How can a small protein fit a surface where exposed aromatic rings lie among acidic and basic side chains? Burying a ring is usually favorable, but covering a charge strips away water that something must replace. That is the problem posed by this site on a bacterial serine/threonine protein phosphatase.

The target sequence is: MTYAVGDIHGCFYALKSLLEKLPLSEEDELIFMGDYVDRGPNSREVIEFLIELSKHHRCIFLRGNHEEMLLNCVKNGSDCDLWFFNGARSTVESFGGVEEIKKFLPFFENTVYHYEKENYVFVHGGVRPGVSLEDQDPFDLVWIRDEFIYSENPLPGKIVVFGHTPFEEPFVSRDKIGIDTGCVYGGRLTALRVEDRKFFQVECANRRW

The starting minibinder, 78 residues long, is: MTKEEIFERDWDENLEELKKAIRKLAKRKGISPKDVEDNMDEILEQLKAAARPYGEPFVVSDDVLKVFDKIFGPGYSR

Computed backbone of the complex, before any changes:
Amino acid sequence: MTYAVGDIHGCFYALKSLLEKLPLSEEDELIFMGDYVDRGPNSREVIEFLIELSKHHRCIFLRGNHEEMLLNCVKNGSDCDLWFFNGARSTVESFGGVEEIKKFLPFFENTVYHYEKENYVFVHGGVRPGVSLEDQDPFDLVWIRDEFIYSENPLPGKIVVFGHTPFEEPFVSRDKIGIDTGCVYGGRLTALRVEDRKFFQVECANRRW
Amino acid sequence: MTKEEIFERDWDENLEELKKAIRKLAKRKGISPKDVEDNMDEILEQLKAAARPYGEPFVVSDDVLKVFDKIFGPGYSR
């Protein structure tokens, strides 16, 4: 079985609760859609948990725009002010400083922009319509919203599973499945079982994540 | 807190970081500091309006450059 997990944003206790709810076996694959850090209070605990989880399950860690901003600032010294505007303070506090985040750079650097399985494409933000997957701008892959979401057939023959843009309920169309349900804003954390398109959810409201 | 309250709090708490980013991008693109400061309220208003439908206060360089195109003329976004 293959499960895709939506945007976590430091909501560690919601992540634990969701995974306990999944009927996981050791053979199952987990795809994490990106946005592990920022805004929520427990970004370090999320990253540590994901690393440990990857020792027991096949994990695909997609890159979200928040991981891209973290890398731009922490590794390259660029665009730090935008990362902080976008919720970096909680991440820095959770890790205990930027120097502590640097110890985890291998995790962030090894995140991938997309993952394909059968007729599914998994990508944090989406794809630019009319552009092949191999020709996509990495910026679009993690940042795109409406141009992708409201397009028709943006990647012919594929169903695109995405996060990044929060919805009250999972977004489902002929060619797209959006599973960011706004956990850090008091919504839900959502997992998709790919084989039967079943959603598993936990409430994030009234939790300090 | 409601989603609207969280959005407004996060916007307000991080506003000075956004202004710093706007000033740095403007300098890189050759926009004078005077022109930036004279138009800062409009830049921020347009950025906030673009973020509000998604219920999360986020801005990236491309959003800022698109607003520069609107205010200072085309050619800043790519």

All structures and binding effects here are computed, and none is measured. Each mutant carries a change to the binder and is compared with the template, the best design up to that point.

Q: What does p.Lys20Arg do in the binder's first helix?

A: It brings a predicted gain. Lys20 rests against the target's Asp81, whereas Arg20 forms a salt bridge with it. The longer side chain and broad guanidinium group probably reach the carboxylate more easily. This mutant becomes the template.

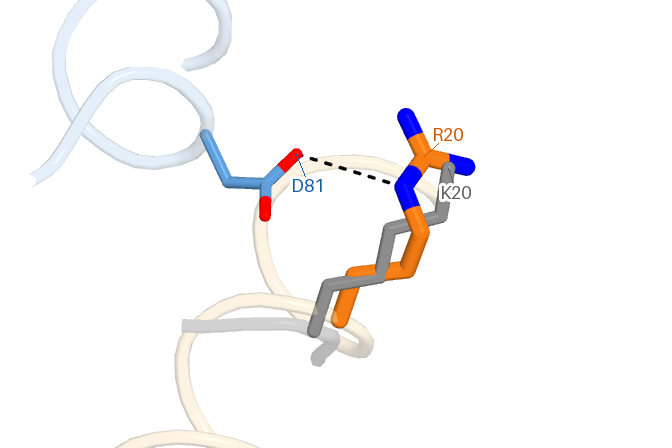
The p.Lys20Arg change beside target Asp81, with the old side chain in gray, the new one in orange and the target in blue. These views use one predicted model apiece and draw its polar contacts as dashes; some don't hold up in repeat predictions, and the text doesn't count them.

Q: How does p.Val59Phe fare in the loop after the second helix?

A: Computed binding goes down. Val59 lies against the target's Phe85, and its backbone hydrogen-bonds to target Asn86. The mutant cannot be placed reliably, but a phenyl ring may be too bulky to let the backbone sit so close. Valine stays.

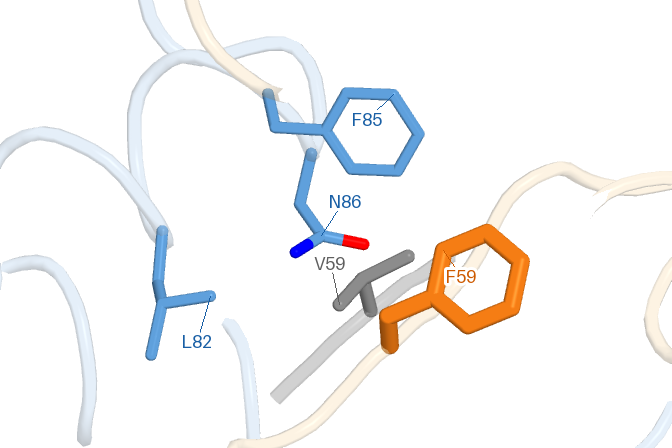
The p.Val59Phe change with target Leu82, Phe85 and Asn86.

Q: What about p.Lys3Gln, near the start of the first helix?

A: Predicted binding is about the same. Lys3 only grazes the target's Tyr185, while Gln3 settles against it. The closer contact brings no evident benefit, and the template keeps lysine.

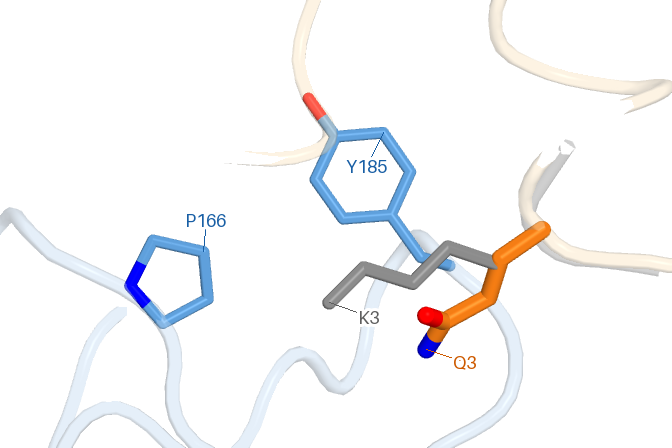
The p.Lys3Gln change near target Pro166 and Tyr185.

Q: What follows from p.Lys34Leu in the second helix?

A: The result is a large predicted loss. Lys34 has no lasting contact with the target, yet the mutant has no dependable bound structure. The contacts do not explain this, and the change is dropped.

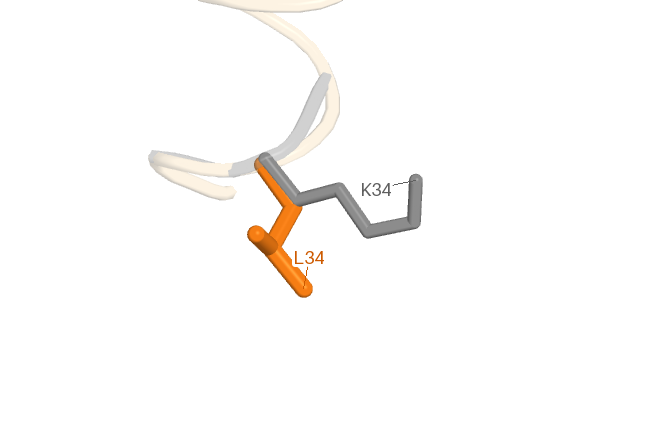
The p.Lys34Leu mutant laid onto the template's pose, with no target residue near enough to draw.

Q: What happens with p.Leu18Ala in the first helix?

A: It is expected to hurt greatly. Leu18 presses against the target's Phe85, and with alanine the binder's placement becomes uncertain. A lone methyl group probably leaves a gap beside the ring. Leucine is retained.

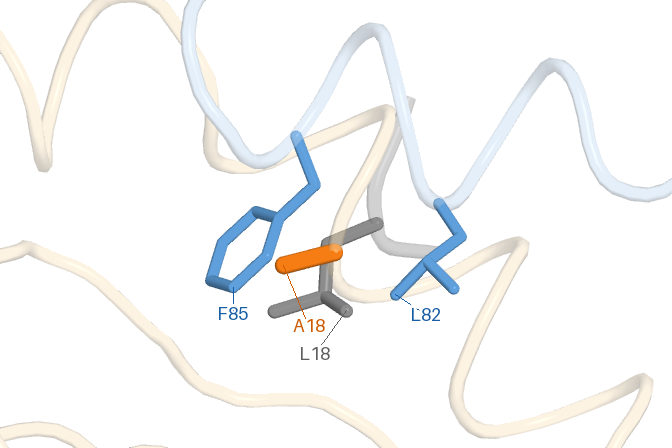
The p.Leu18Ala change beside target Leu82 and Phe85.

Q: How does p.Glu13Trp, in the same helix, compare?

A: It gives a predicted loss. Glu13 makes only glancing contact with the target's Arg89, and the mutant yields no trustworthy arrangement. An acid may suit that basic neighbor better than a bulky indole does, so glutamate remains.

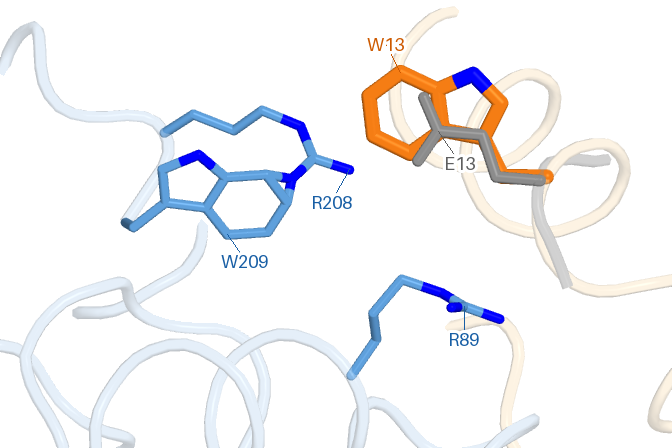
The p.Glu13Trp change with target Arg89, Arg208 and Trp209.

Q: What is the effect of p.Trp11Ile, also in the first helix?

A: Computed binding goes down sharply. Trp11 is another residue lying on the target's Phe85, and the mutant's contacts cannot be assigned with confidence. Isoleucine is hydrophobic too, which suggests that the breadth or flat shape of the indole matters. The template is unchanged.

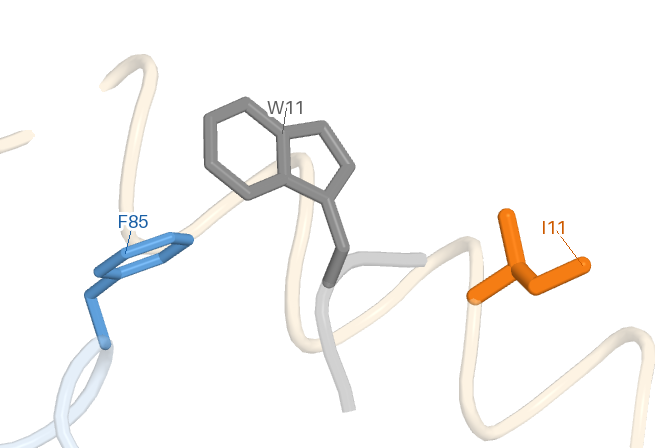
The p.Trp11Ile mutant laid onto the template's pose, beside target Phe85.

Q: Back at position 18, what does p.Leu18Phe do?

A: It causes a large predicted loss. The leucine's contact with target Phe85 gives way to a complex that cannot be modelled reliably. Since alanine and phenylalanine both fare badly, this spot seems to need leucine's particular size and shape. Leu18 stays.

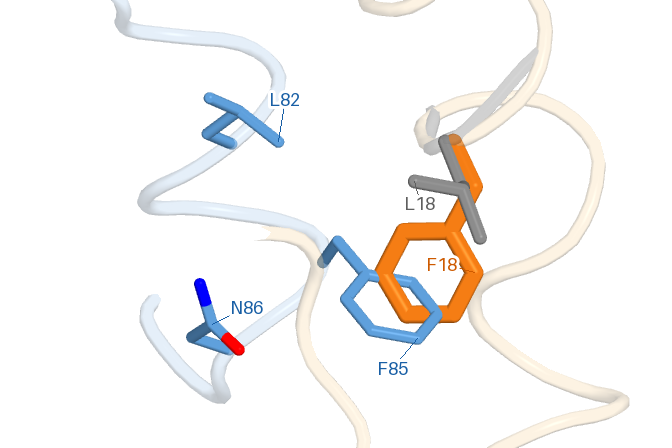
The p.Leu18Phe mutant laid onto the template's pose, with target Leu82, Phe85 and Asn86.

Q: What comes of p.Glu56Ser in the loop?

A: This change is expected to hurt badly. Glu56 forms salt bridges with the target's Arg39 and Arg145, lies against Pro166 and Tyr185, and hydrogen-bonds to that tyrosine. The mutant's position is unresolved, but a short, neutral serine presumably cannot span the arginines or offset their charge. Glutamate is kept.

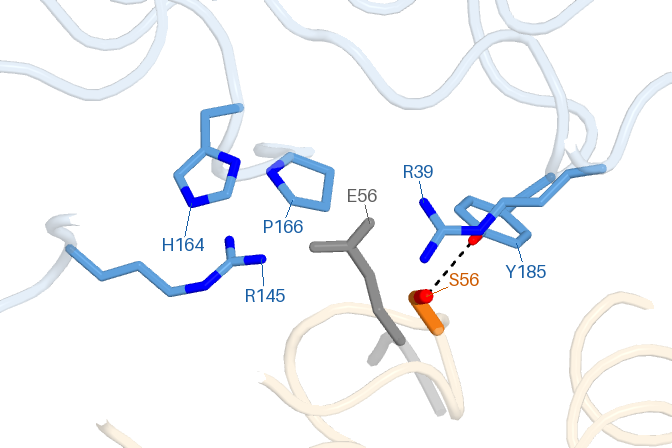
The p.Glu56Ser change among target Arg39, Arg145, His164, Pro166 and Tyr185.

Q: How does the first helix take p.Glu17Gln?

A: Computed binding goes down. In the template, Glu17 lies across the target's Phe84 and Phe85 and forms a salt bridge with its Arg89. No clear bound structure emerges for the mutant. Glutamine probably gives up the charge pairing without adding useful nonpolar surface, and it is not adopted.

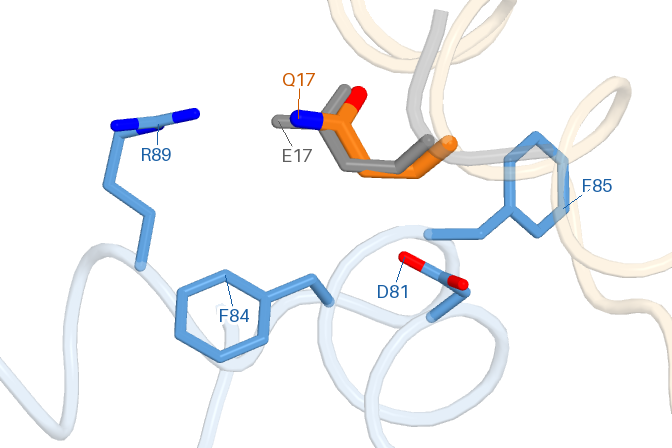
The p.Glu17Gln change with target Asp81, Phe84, Phe85 and Arg89.

Q: What does p.Tyr54Phe do in the second helix?

A: A large predicted loss follows. Tyr54 sits against the target's Arg145 and Asp146 and hydrogen-bonds to the aspartate. The mutant cannot be positioned with confidence, but phenylalanine lacks only the hydroxyl, which points to that hydrogen bond as important. Tyrosine remains.

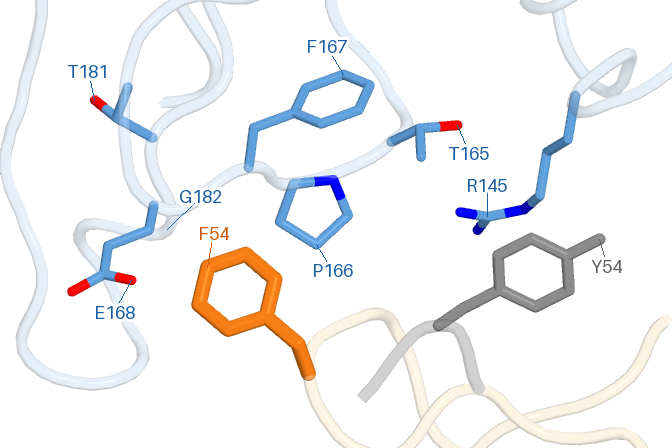
The p.Tyr54Phe mutant laid onto the template's pose, with target residues including Arg145, Thr165 and Pro166.

Q: And p.Pro57Ala, in the loop?

A: Computed binding goes up sharply. Pro57 only brushes the target's Arg39, Phe85, Asn86 and Tyr185, and Ala57 brushes the same residues except Tyr185. These contacts do not account for the gain. Removing proline's ring may let the neighboring binder residues settle more comfortably. Ala57 joins Arg20 in the template.

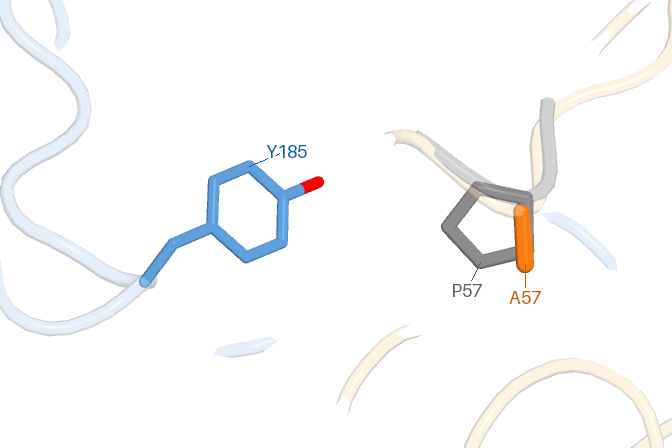
The p.Pro57Ala change near target Tyr185.

Q: What happens at the binder's C-terminus with p.Arg78Ile?

A: Computed binding holds about level. Arg78 leans on the target's Phe139, while Ile78 makes no persistent contact. That terminal contact appears dispensable, and arginine stays.

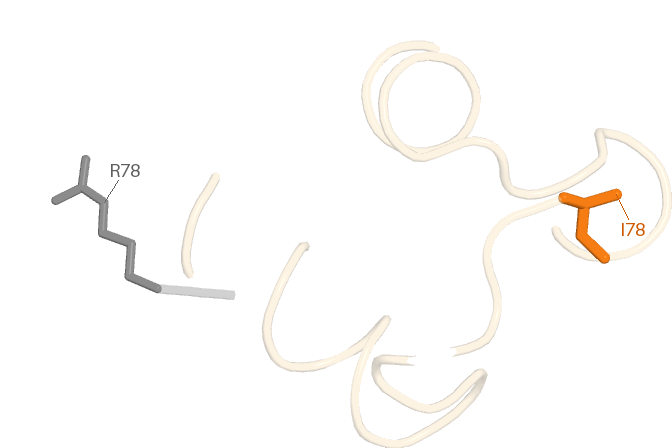
The p.Arg78Ile change with the old binder laid onto the new pose and no target residue near enough to draw.

Q: Returning to position 17, how does p.Glu17Phe fare?

A: It is expected to help greatly. Phe17 lies against the target's Phe84 and Phe85, as Glu17 does, but has no salt bridge to target Arg89. A ring among rings probably more than repays the lost charge pair, which glutamine could not do. The change is carried forward.

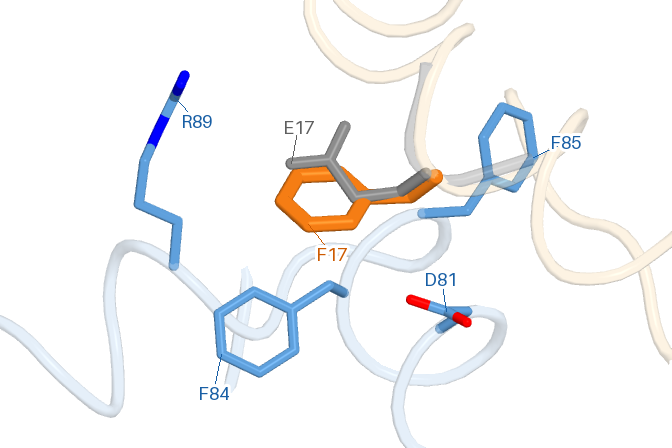
The p.Glu17Phe change with target Asp81, Phe84, Phe85 and Arg89.

Q: What does the charge reversal p.Asp62Arg do in the third helix?

A: It makes little predicted difference. Asp62 scarcely reaches the target's Phe139. Arg62 rests on that ring but also comes near the positive charge of target Arg128, so the effects may cancel. The template keeps aspartate.

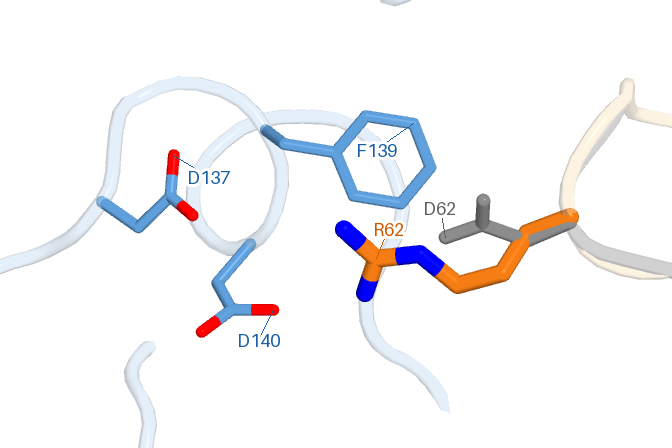
The p.Asp62Arg change near target Asp137, Phe139 and Asp140.

Q: How does the loop respond to p.Glu56Asn?

A: Computed binding goes down steeply. Asn56 still touches and hydrogen-bonds to the target's Tyr185, but loses the salt bridges to Arg39 and Arg145 and the contact with Pro166. Elsewhere, binder Ile6 leaves target Tyr185, while binder Phe58 and Arg78 gain contact with target Arg145 and Phe139, respectively. As with serine, the likely cause is the loss of glutamate's charge and reach. Glu56 stays.

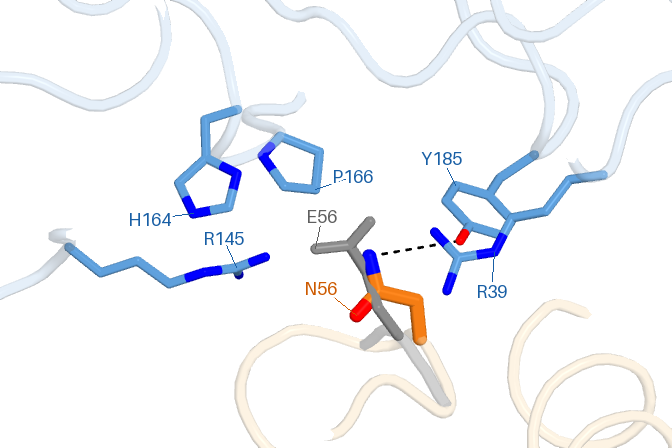
The p.Glu56Asn change among target Arg39, Arg145, His164, Pro166 and Tyr185.

Q: What about p.Phe58Trp, further along the loop?

A: It is expected to hurt. Phe58 contacts the target's Asn86 and Trp143, and Trp58 keeps these while extending to Arg145 and His164. Touching more need not mean fitting better, and the larger ring may strain the loop. Phenylalanine is retained.

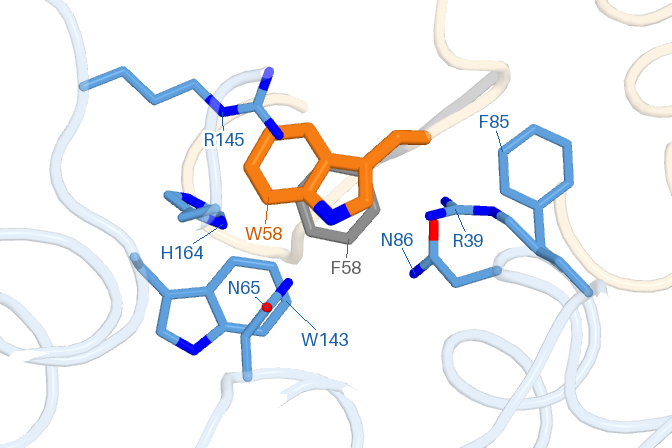
The p.Phe58Trp change with target residues including Asn86, Trp143, Arg145 and His164.

Q: What results from p.Val60Ser in the same loop?

A: There is a predicted gain. Ser60 rests on the target's Trp143, just as Val60 does. Elsewhere, binder Phe17 gains contact with target Asp81, and binder Phe58 trades target Asn86 for Arg145. The smaller, polar side chain may allow the binder to seat itself better. This mutant becomes the template.

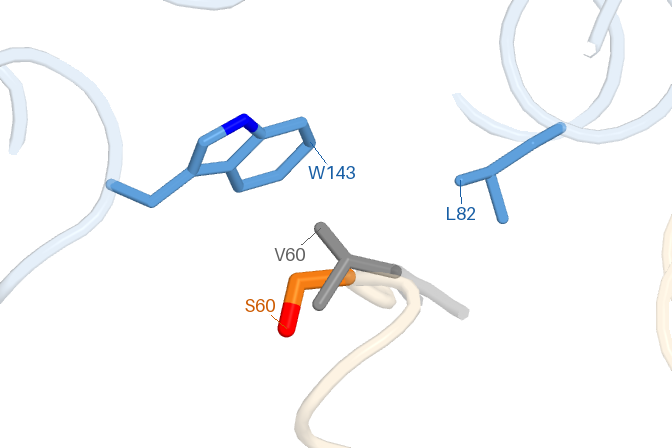
The p.Val60Ser change beside target Leu82 and Trp143.

The best design overall combines p.Lys20Arg, p.Pro57Ala, p.Glu17Phe and p.Val60Ser, for a large predicted gain over the start.

Its sequence is: MTKEEIFERDWDENLEFLKRAIRKLAKRKGISPKDVEDNMDEILEQLKAAARPYGEAFVSSDDVLKVFDKIFGPGYSR

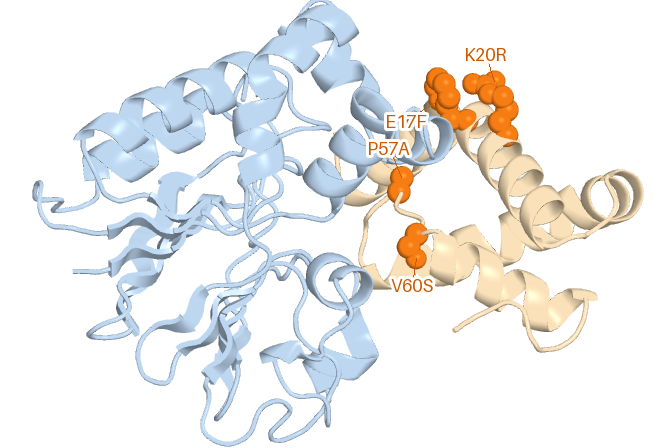
The whole final complex, with the target in pale blue, the binder in pale orange and side chains that differ from the start as orange spheres.

Against this target, the predictions favor a binder that surrounds the target's Phe85 with well-fitted nonpolar side chains: a broad ring at Trp11, an aromatic at Phe17, and aliphatic groups at Leu18 and Val59. Beside this cluster they favor positive charge, with binder Arg20 and Lys24 pairing with target Asp81, and binder Arg28 with target Asp79, though only position 20 of these is varied.

They also favor a long acidic side chain at binder Glu56, facing the target's Arg39 and Arg145, and a hydroxyl on binder Tyr54 for target Asp146. The rest of the loop does best with alanine at 57, phenylalanine at 58 and serine at 60. The changes to avoid, by these predictions, are short neutral residues at 56, phenylalanine at 54, extra bulk at 13, 58 or 59, a smaller side chain at 11, resizing Leu18, glutamine at 17, and leucine at 34, even though that position makes no steady contact with the target.